# Mutating a nanobody against Cas2

The starting design is a 123-residue nanobody (VHH), modelled with its CDR3 loop lying along a strand of the CRISPR-associated endoribonuclease Cas2 and its framework resting on the target's surface. Structures and outcomes here are all computed, and none comes from a binding measurement.

Target: MILISYDISDTKLRTKFMKYILRFGNRVQMSVYEIDNSSRVLKNIMADIENEFMPKFSEADSILIMNLSASSEVIRMGHAVHDESDLLIV

Starting design: QVQLVESGGGLVQAGGSLRLSCAASGSNFSRNVMGWYRQAPGKERELVAAITSRGTAVYADSVKGRFTISRDNAKNTVYLQMNSLKPEDTAVYYCNFMVERYFGSDGPGLSYWGKGTPVTVSS

In silico complex, binder last:
Amino acid sequence: MILISYDISDTKLRTKFMKYILRFGNRVQMSVYEIDNSSRVLKNIMADIENEFMPKFSEADSILIMNLSASSEVIRMGHAVHDESDLLIV
Amino acid sequence: QVQLVESGGGLVQAGGSLRLSCAASGSNFSRNVMGWYRQAPGKERELVAAITSRGTAVYADSVKGRFTISRDNAKNTVYLQMNSLKPEDTAVYYCNFMVERYFGSDGPGLSYWGKGTPVTVSS
Repeated sequence: MILISYDISDTKLRTKFMKYILRFGNRVQMSVYEIDNSSRVLKNIMADIENEFMPKFSEADSILIMNLSASSEVIRMGHAVHDESDLLIV
Repeated sequence: QVQLVESGGGLVQAGGSLRLSCAASGSNFSRNVMGWYRQAPGKERELVAAITSRGTAVYADSVKGRFTISRDNAKNTVYLQMNSLKPEDTAVYYCNFMVERYFGSDGPGLSYWGKGTPVTVSS
């Protein structure tokens, strides 16, 4: 199961991303989509996020990618909300 | 280093309930995803439920409406309330702790696993 959660402040950009991600999966809840596809498709989605969406992000915008398969990992794309714990653990 | 301690597994009759707990220690990661996975004999490990630090919960289709995941962020503890248990739910249940990785950072994602707690549902 691959989930994509997004926090995009600009309504036009948020709607564009929602329409884009609907091509690959289904809404689970507000701003959370399940992607039906393989790691290859995920790499293509990540490239599109990096090239077509991230340049237009505000400082508070990000996309969270949750790979909840047996190879579990979570990736945040875009601007980070800085957290004291993230900085201190490094 | 994150250490995960699971509890609450055991033997239960079909239709019964169990509550699993998993405490994470040795971590100051405020941004993480915690989850429960299960592995039945001869099967691949599969997701049961996951929850973000902000409280967004997701479920495998096979457990929706029967299982509830919750968490206590102050204790870094995740819970799985399992109701209306079926023999098909028989598995070893594993706690998982996934640290959020920033895109473009070096190194692999950080994911930690518990030792597992067996759940057996008899008919």

Numbering is sequential along each chain, not by an antibody scheme. In CDR3, binder R101 and F103 make backbone hydrogen bonds to the strand at target V74 and R76, and binder E100 forms a salt bridge with R76. Binder Y37, L47, A50 and M98 gather around target L68.

Each trial mutates the running best, initially the starting design, and is compared with it.

## Trial 1: E to D at position 100

What does a shorter acid do here?

Result: The mutation is computed to be strongly unfavorable. Binder E100 packs against target L64 and V74 and pairs with R76, whereas the aspartate variant cannot be placed reliably. The charge is unchanged, so reach probably matters.

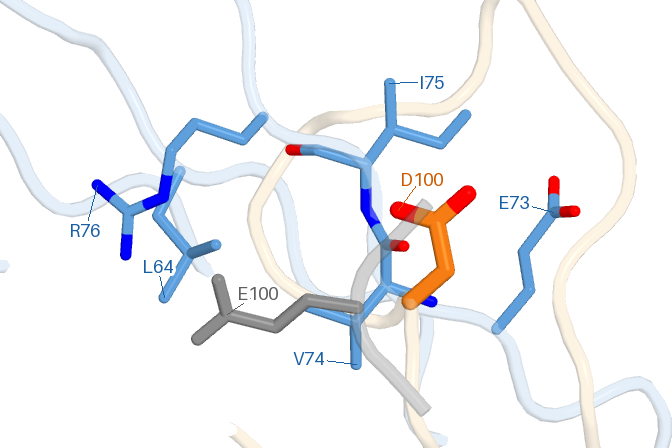
E to D at position 100, overlaid on the earlier pose near L64, V74 and R76, with the old side chain gray, the new one orange and target residues blue. Only one of the repeated predictions is pictured each time, with dashes for its possible hydrogen bonds; the text counts only contacts that most of the models share.

## Trial 2: V to W at position 58, F to G at position 103

What if CDR2 gains a ring while CDR3 loses one?

Result: The pair is predicted to be deleterious. Binder V58 rests on target L3, and binder F103 lies against target M46, E50, I75 and M77. The variant's pose is uncertain. Crowding at 58 or lost packing at 103 could be responsible.

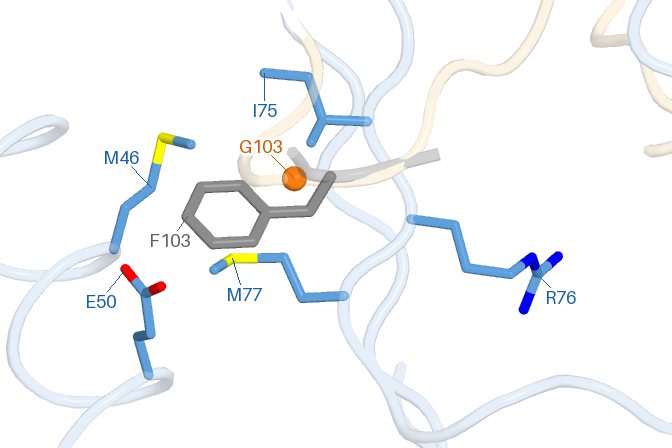
F to G at position 103, with target M46, E50, I75 and M77.

## Trial 3: Y to E at position 102

How does an acid fare in place of this CDR3 ring?

Result: This is a predicted gain and becomes the running best. Tyrosine only grazes target R76, G78, H79 and A80, and glutamate grazes R76 alone. Binder E100 also loses its packing with target V74. The contacts do not explain the gain, though a negative charge near R76 may help.

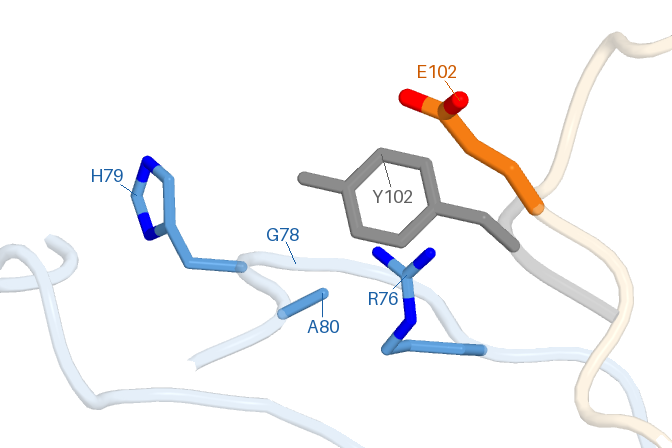
Y to E at position 102, with target R76, G78, H79 and A80.

## Trial 4: E to Y at position 100

Can a polar aromatic replace the acid?

Result: The mutation is expected to reduce affinity sharply. Binder E100 contacts target L64 and R76, but no dependable pose emerges with tyrosine. Its hydroxyl can hydrogen-bond, yet it offers no charge for a salt bridge.

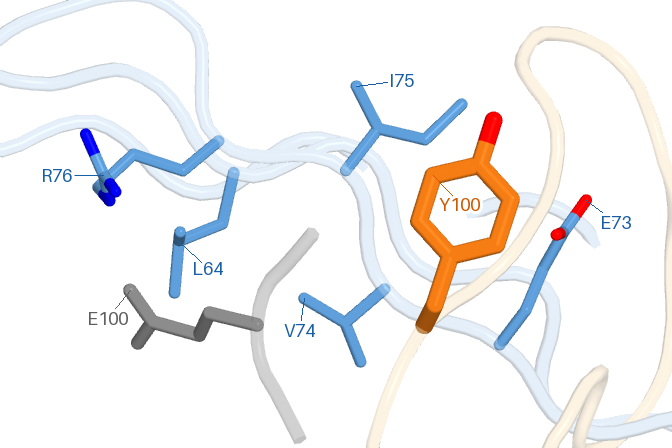
E to Y at position 100, overlaid on the earlier pose near target L64 and R76.

## Trial 5: E to F at position 100

What about a purely hydrophobic ring?

Result: The predicted loss is large, and the binder's placement is again uncertain. Phenylalanine might suit the nonpolar target L64, but it cannot reproduce glutamate's ion pair with target R76.

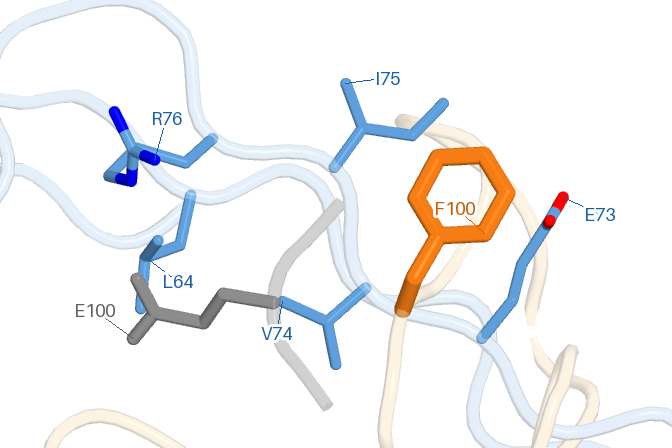
E to F at position 100, overlaid on the earlier pose near target L64 and R76.

## Trial 6: R to L at position 101, E to R at position 102

What follows when the arginine moves one place along?

Result: Together the mutations are computed to be unfavorable. Binder L101 keeps the backbone bonds to target V74 and R76 but loses arginine's packing on I75. Binder R102 brushes target R76, G78 and H79, possibly adding repulsion. In CDR2, R54 loses a salt bridge to target D7, and A57 a hydrogen bond to target Q29. Neither mutation can be blamed alone.

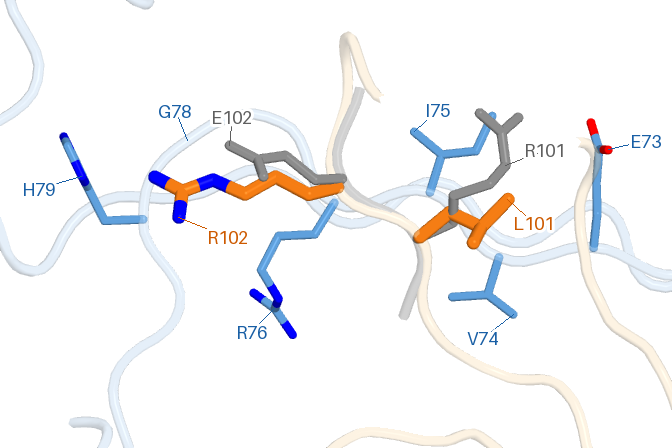
R to L at position 101 and E to R at position 102, with target V74, I75, R76 and H79.

## Trial 7: R to N at position 31

How does a neutral amide compare with arginine in CDR1?

Result: It is expected to enhance affinity and joins E102 in the running best. Binder R31 packs on target A80 but puts a positive charge near target R76. Asparagine keeps A80, adds packing on H82 and hydrogen-bonds to the backbone of V81 and H82. Both the new bonds and relief of repulsion probably contribute.

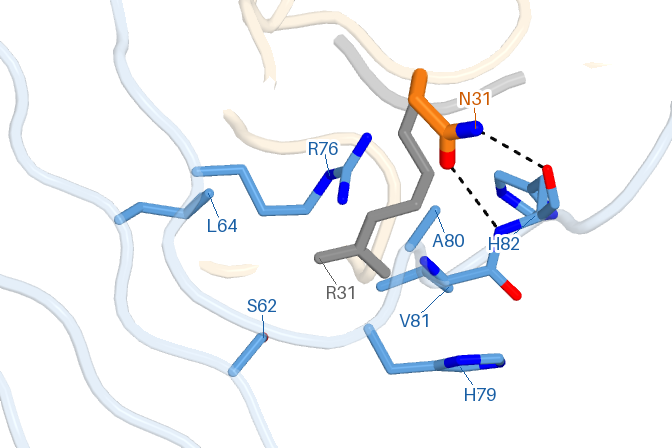
R to N at position 31, with target R76, A80, V81 and H82.

## Trial 8: R to S at position 101

What does a small side chain do on the paired strand?

Result: Serine is predicted to be highly deleterious, leaving no trustworthy pose. Binder R101 bonds to target V74 and R76 through its backbone, which serine could also do. The long side chain may therefore matter, perhaps by covering target I75.

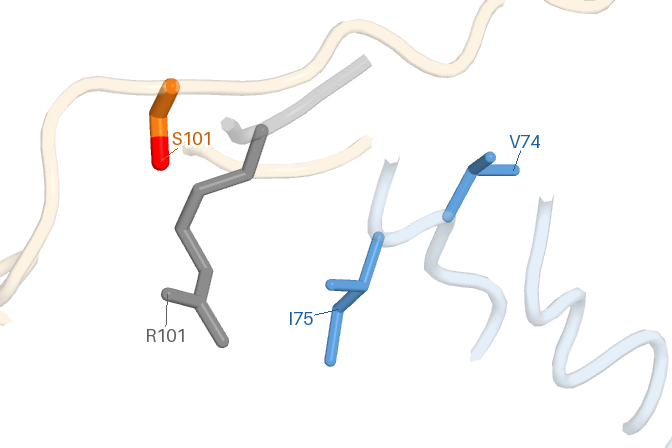
R to S at position 101, overlaid on the earlier pose near target V74 and I75.

## Trial 9: E to Q at position 100

What happens when the shape stays and the charge goes?

Result: A large loss is predicted. Binder E100 packs on target L64 and R76 and salt-bridges the latter, while the glutamine variant has no settled pose. Alongside the aspartate trial, this suggests that both charge and length are needed.

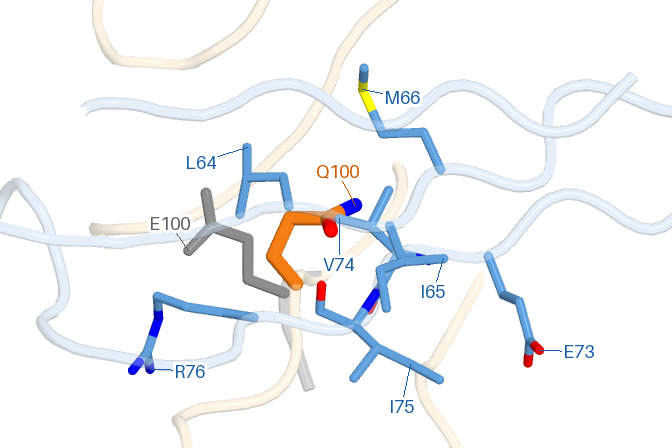
E to Q at position 100, overlaid on the earlier pose near target L64 and R76.

## Trial 10: S to F at position 30

What does added bulk do in CDR1?

Result: The mutation is predicted to be neutral and is not kept. Binder S30 hardly reaches target H82, while phenylalanine packs against it. This contact may be too peripheral to count.

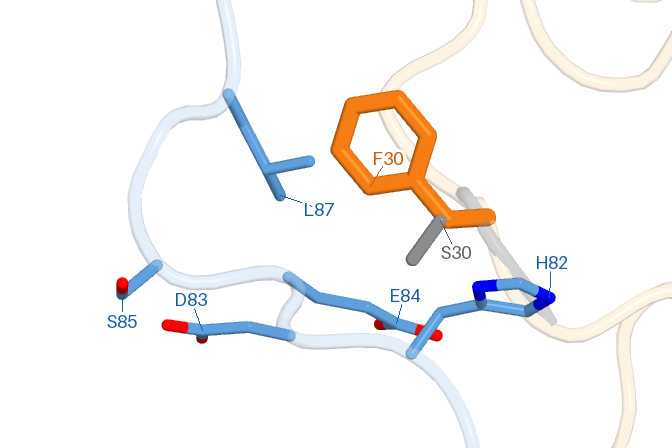
S to F at position 30, with target H82 and D83.

## Trial 11: F to Y at position 103

Does a hydroxyl on the ring matter?

Result: Predicted affinity is about the same, so F103 stays. Tyrosine preserves the packing on target M46, E50, I75 and M77 and adds a hydrogen bond to E50. Binder W113 gains contact with target A70, but binder Y37 loses its bond to target S69, and E100 its packing on target R76. These shifts may cancel.

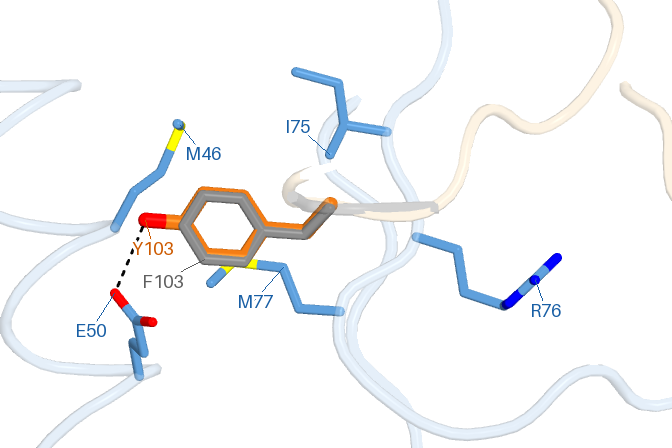
F to Y at position 103, with target M46, E50, I75 and M77.

## Trial 12: S to H at position 53, D to P at position 106

How do a larger CDR2 residue and a CDR3 proline fare together?

Result: The pair is predicted to be beneficial, and both enter the running best. Binder S53 skims target H82, whereas histidine packs on target V81, although binder N31 loses its bond to the H82 backbone. Position 106 has no steady target contact either way, but proline may stiffen the loop. The credit cannot be divided.

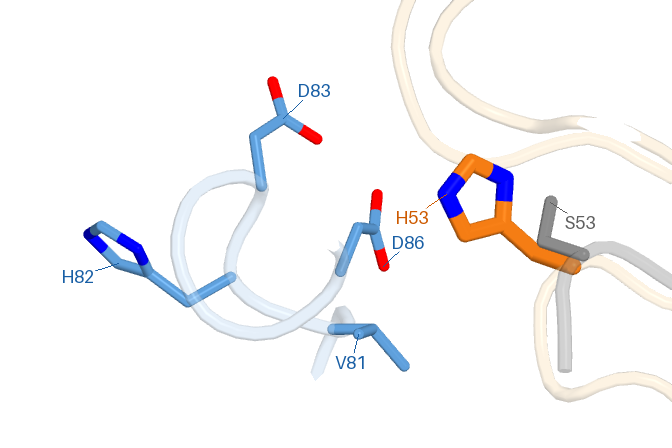
S to H at position 53, with target V81 and H82.

## Trial 13: F to L at position 103

Can an aliphatic side chain stand in for the ring?

Result: Leucine is expected to reduce affinity greatly. It retains the backbone bond to target R76 and packing on M46, I75 and M77, but loses contact with E50. It probably fills the space between helix and strand less completely.

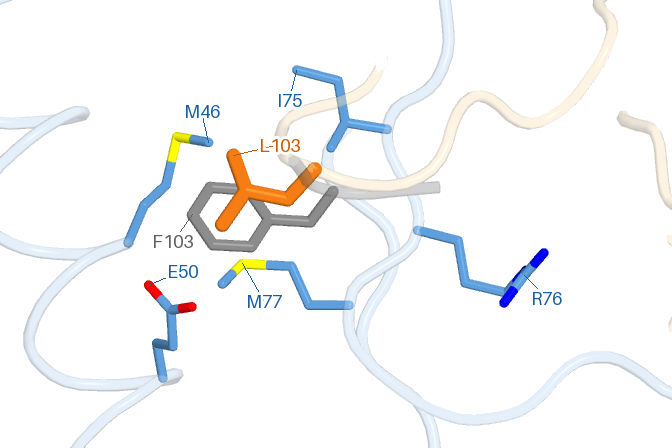
F to L at position 103, with target M46, E50, I75 and M77.

## Trial 14: E to F at position 100, E to T at position 102

What if both glutamates are replaced?

Result: The combination is computed to be very unfavorable, and its pose is unresolved. It removes the salt bridge to target R76 and the second acid nearby. Phenylalanine at 100 was already a large predicted loss alone, so little can be inferred about threonine.

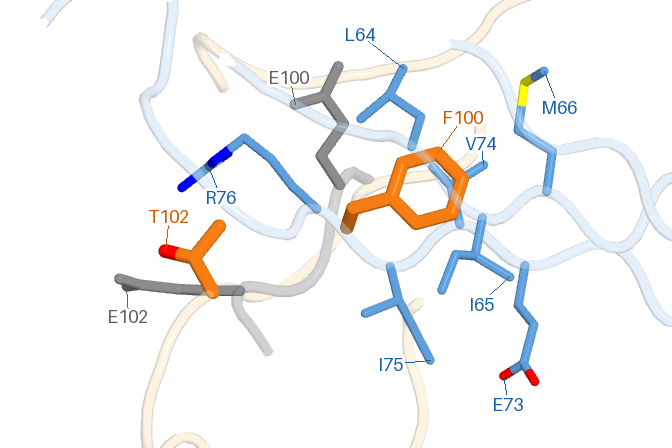
E to F at position 100 and E to T at position 102, overlaid on the earlier pose near target L64 and R76.

## Trial 15: F to H at position 103

How does a smaller, polar ring behave?

Result: The predicted loss is severe, with no reliable placement. Binder F103 lies among the largely nonpolar target M46, I75 and M77, which probably suit histidine poorly. Aromaticity alone seems insufficient.

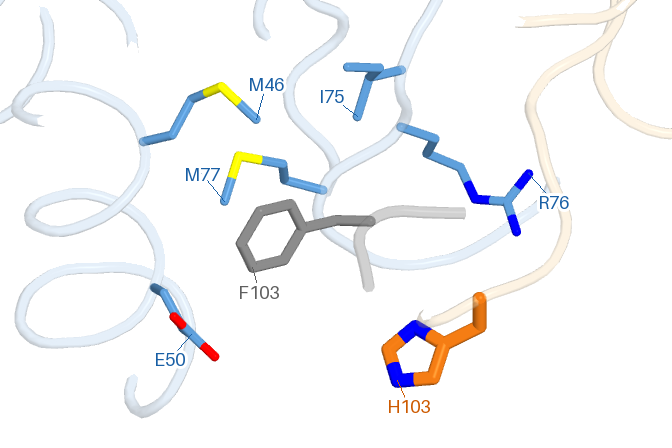
F to H at position 103, overlaid on the earlier pose near target M46, I75 and M77.

## Trial 16: E to F at position 102

What does phenylalanine do beside target R76?

Result: It is predicted to be strongly deleterious. Where glutamate only skims R76, the ring packs on target R76 and A80. The pose shifts, and binder N31 loses its contacts with target A80 and V81. The ring may displace CDR1, and it also removes a potentially helpful charge.

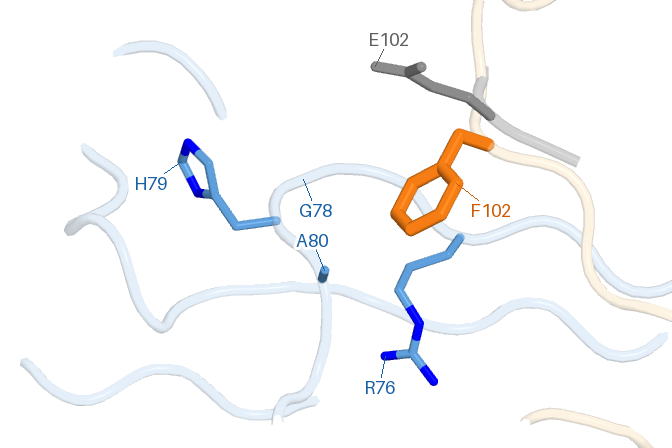
E to F at position 102, with target R76 and A80.

## Trial 17: S to N at position 111

How does a longer polar side chain fare late in CDR3?

Result: Asparagine is computed to be highly unfavorable. It keeps serine's hydrogen bond to target S72 and adds one to that residue's backbone, while binder R45 gains a bond to target A70. However, binder R54 loses its bond to target H79, and binder M98 its packing on target E73. These trades do not clearly explain so large a drop.

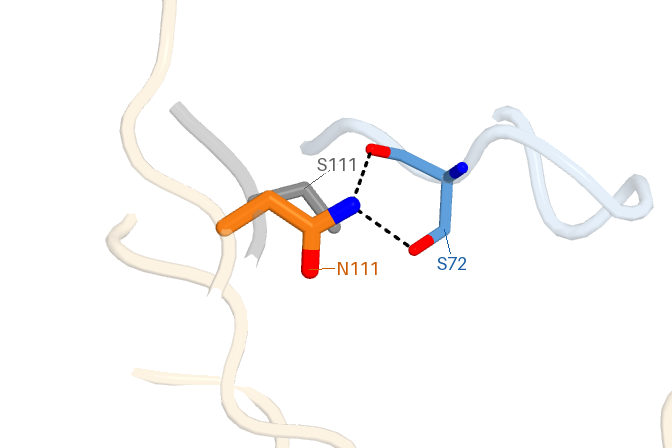
S to N at position 111, with target S72.

## The final design

The overall best comes from trial 12 and carries N31, H53, E102 and P106. It has a confidently modelled interface and is predicted to bind far better than the starting design.

Final design: QVQLVESGGGLVQAGGSLRLSCAASGSNFSNNVMGWYRQAPGKERELVAAITHRGTAVYADSVKGRFTISRDNAKNTVYLQMNSLKPEDTAVYYCNFMVEREFGSPGPGLSYWGKGTPVTVSS

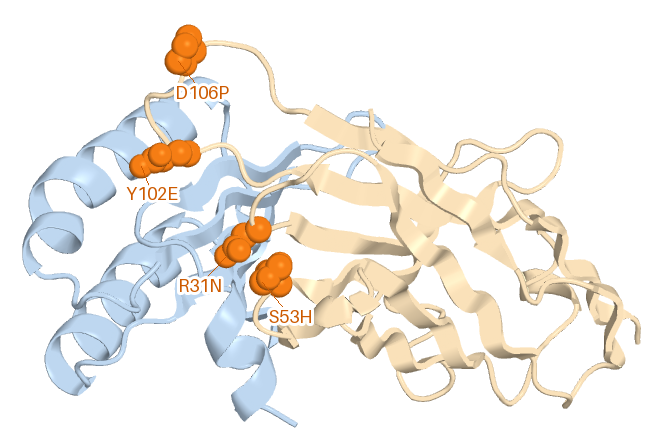
The final complex, with the target pale blue, the binder pale orange and side chains that differ from the start as orange spheres.

## What this target wants

The predictions favor a CDR3 paired with the target strand at V74 and R76. Binder position 100 needs glutamate's charge and reach toward R76, and 101 does best with arginine among the residues tried. Position 103 prefers phenylalanine or tyrosine against target M46, E50, I75 and M77. An acid is favored at 102, serine at 111, and asparagine at 31 beside the target's A80–V81 loop. H53 and P106 are supported only as a pair.

The modelled interface also rests on binder Y37, L47, A50 and M98 around target L68, and on binder R54 paired with target D7, though none of these was mutated.

The predictions argue against extra positive charge near target R76, smaller side chains at binder 101 or 103, and rings at 100 or 102. An added contact is not enough in itself, especially when others are lost elsewhere.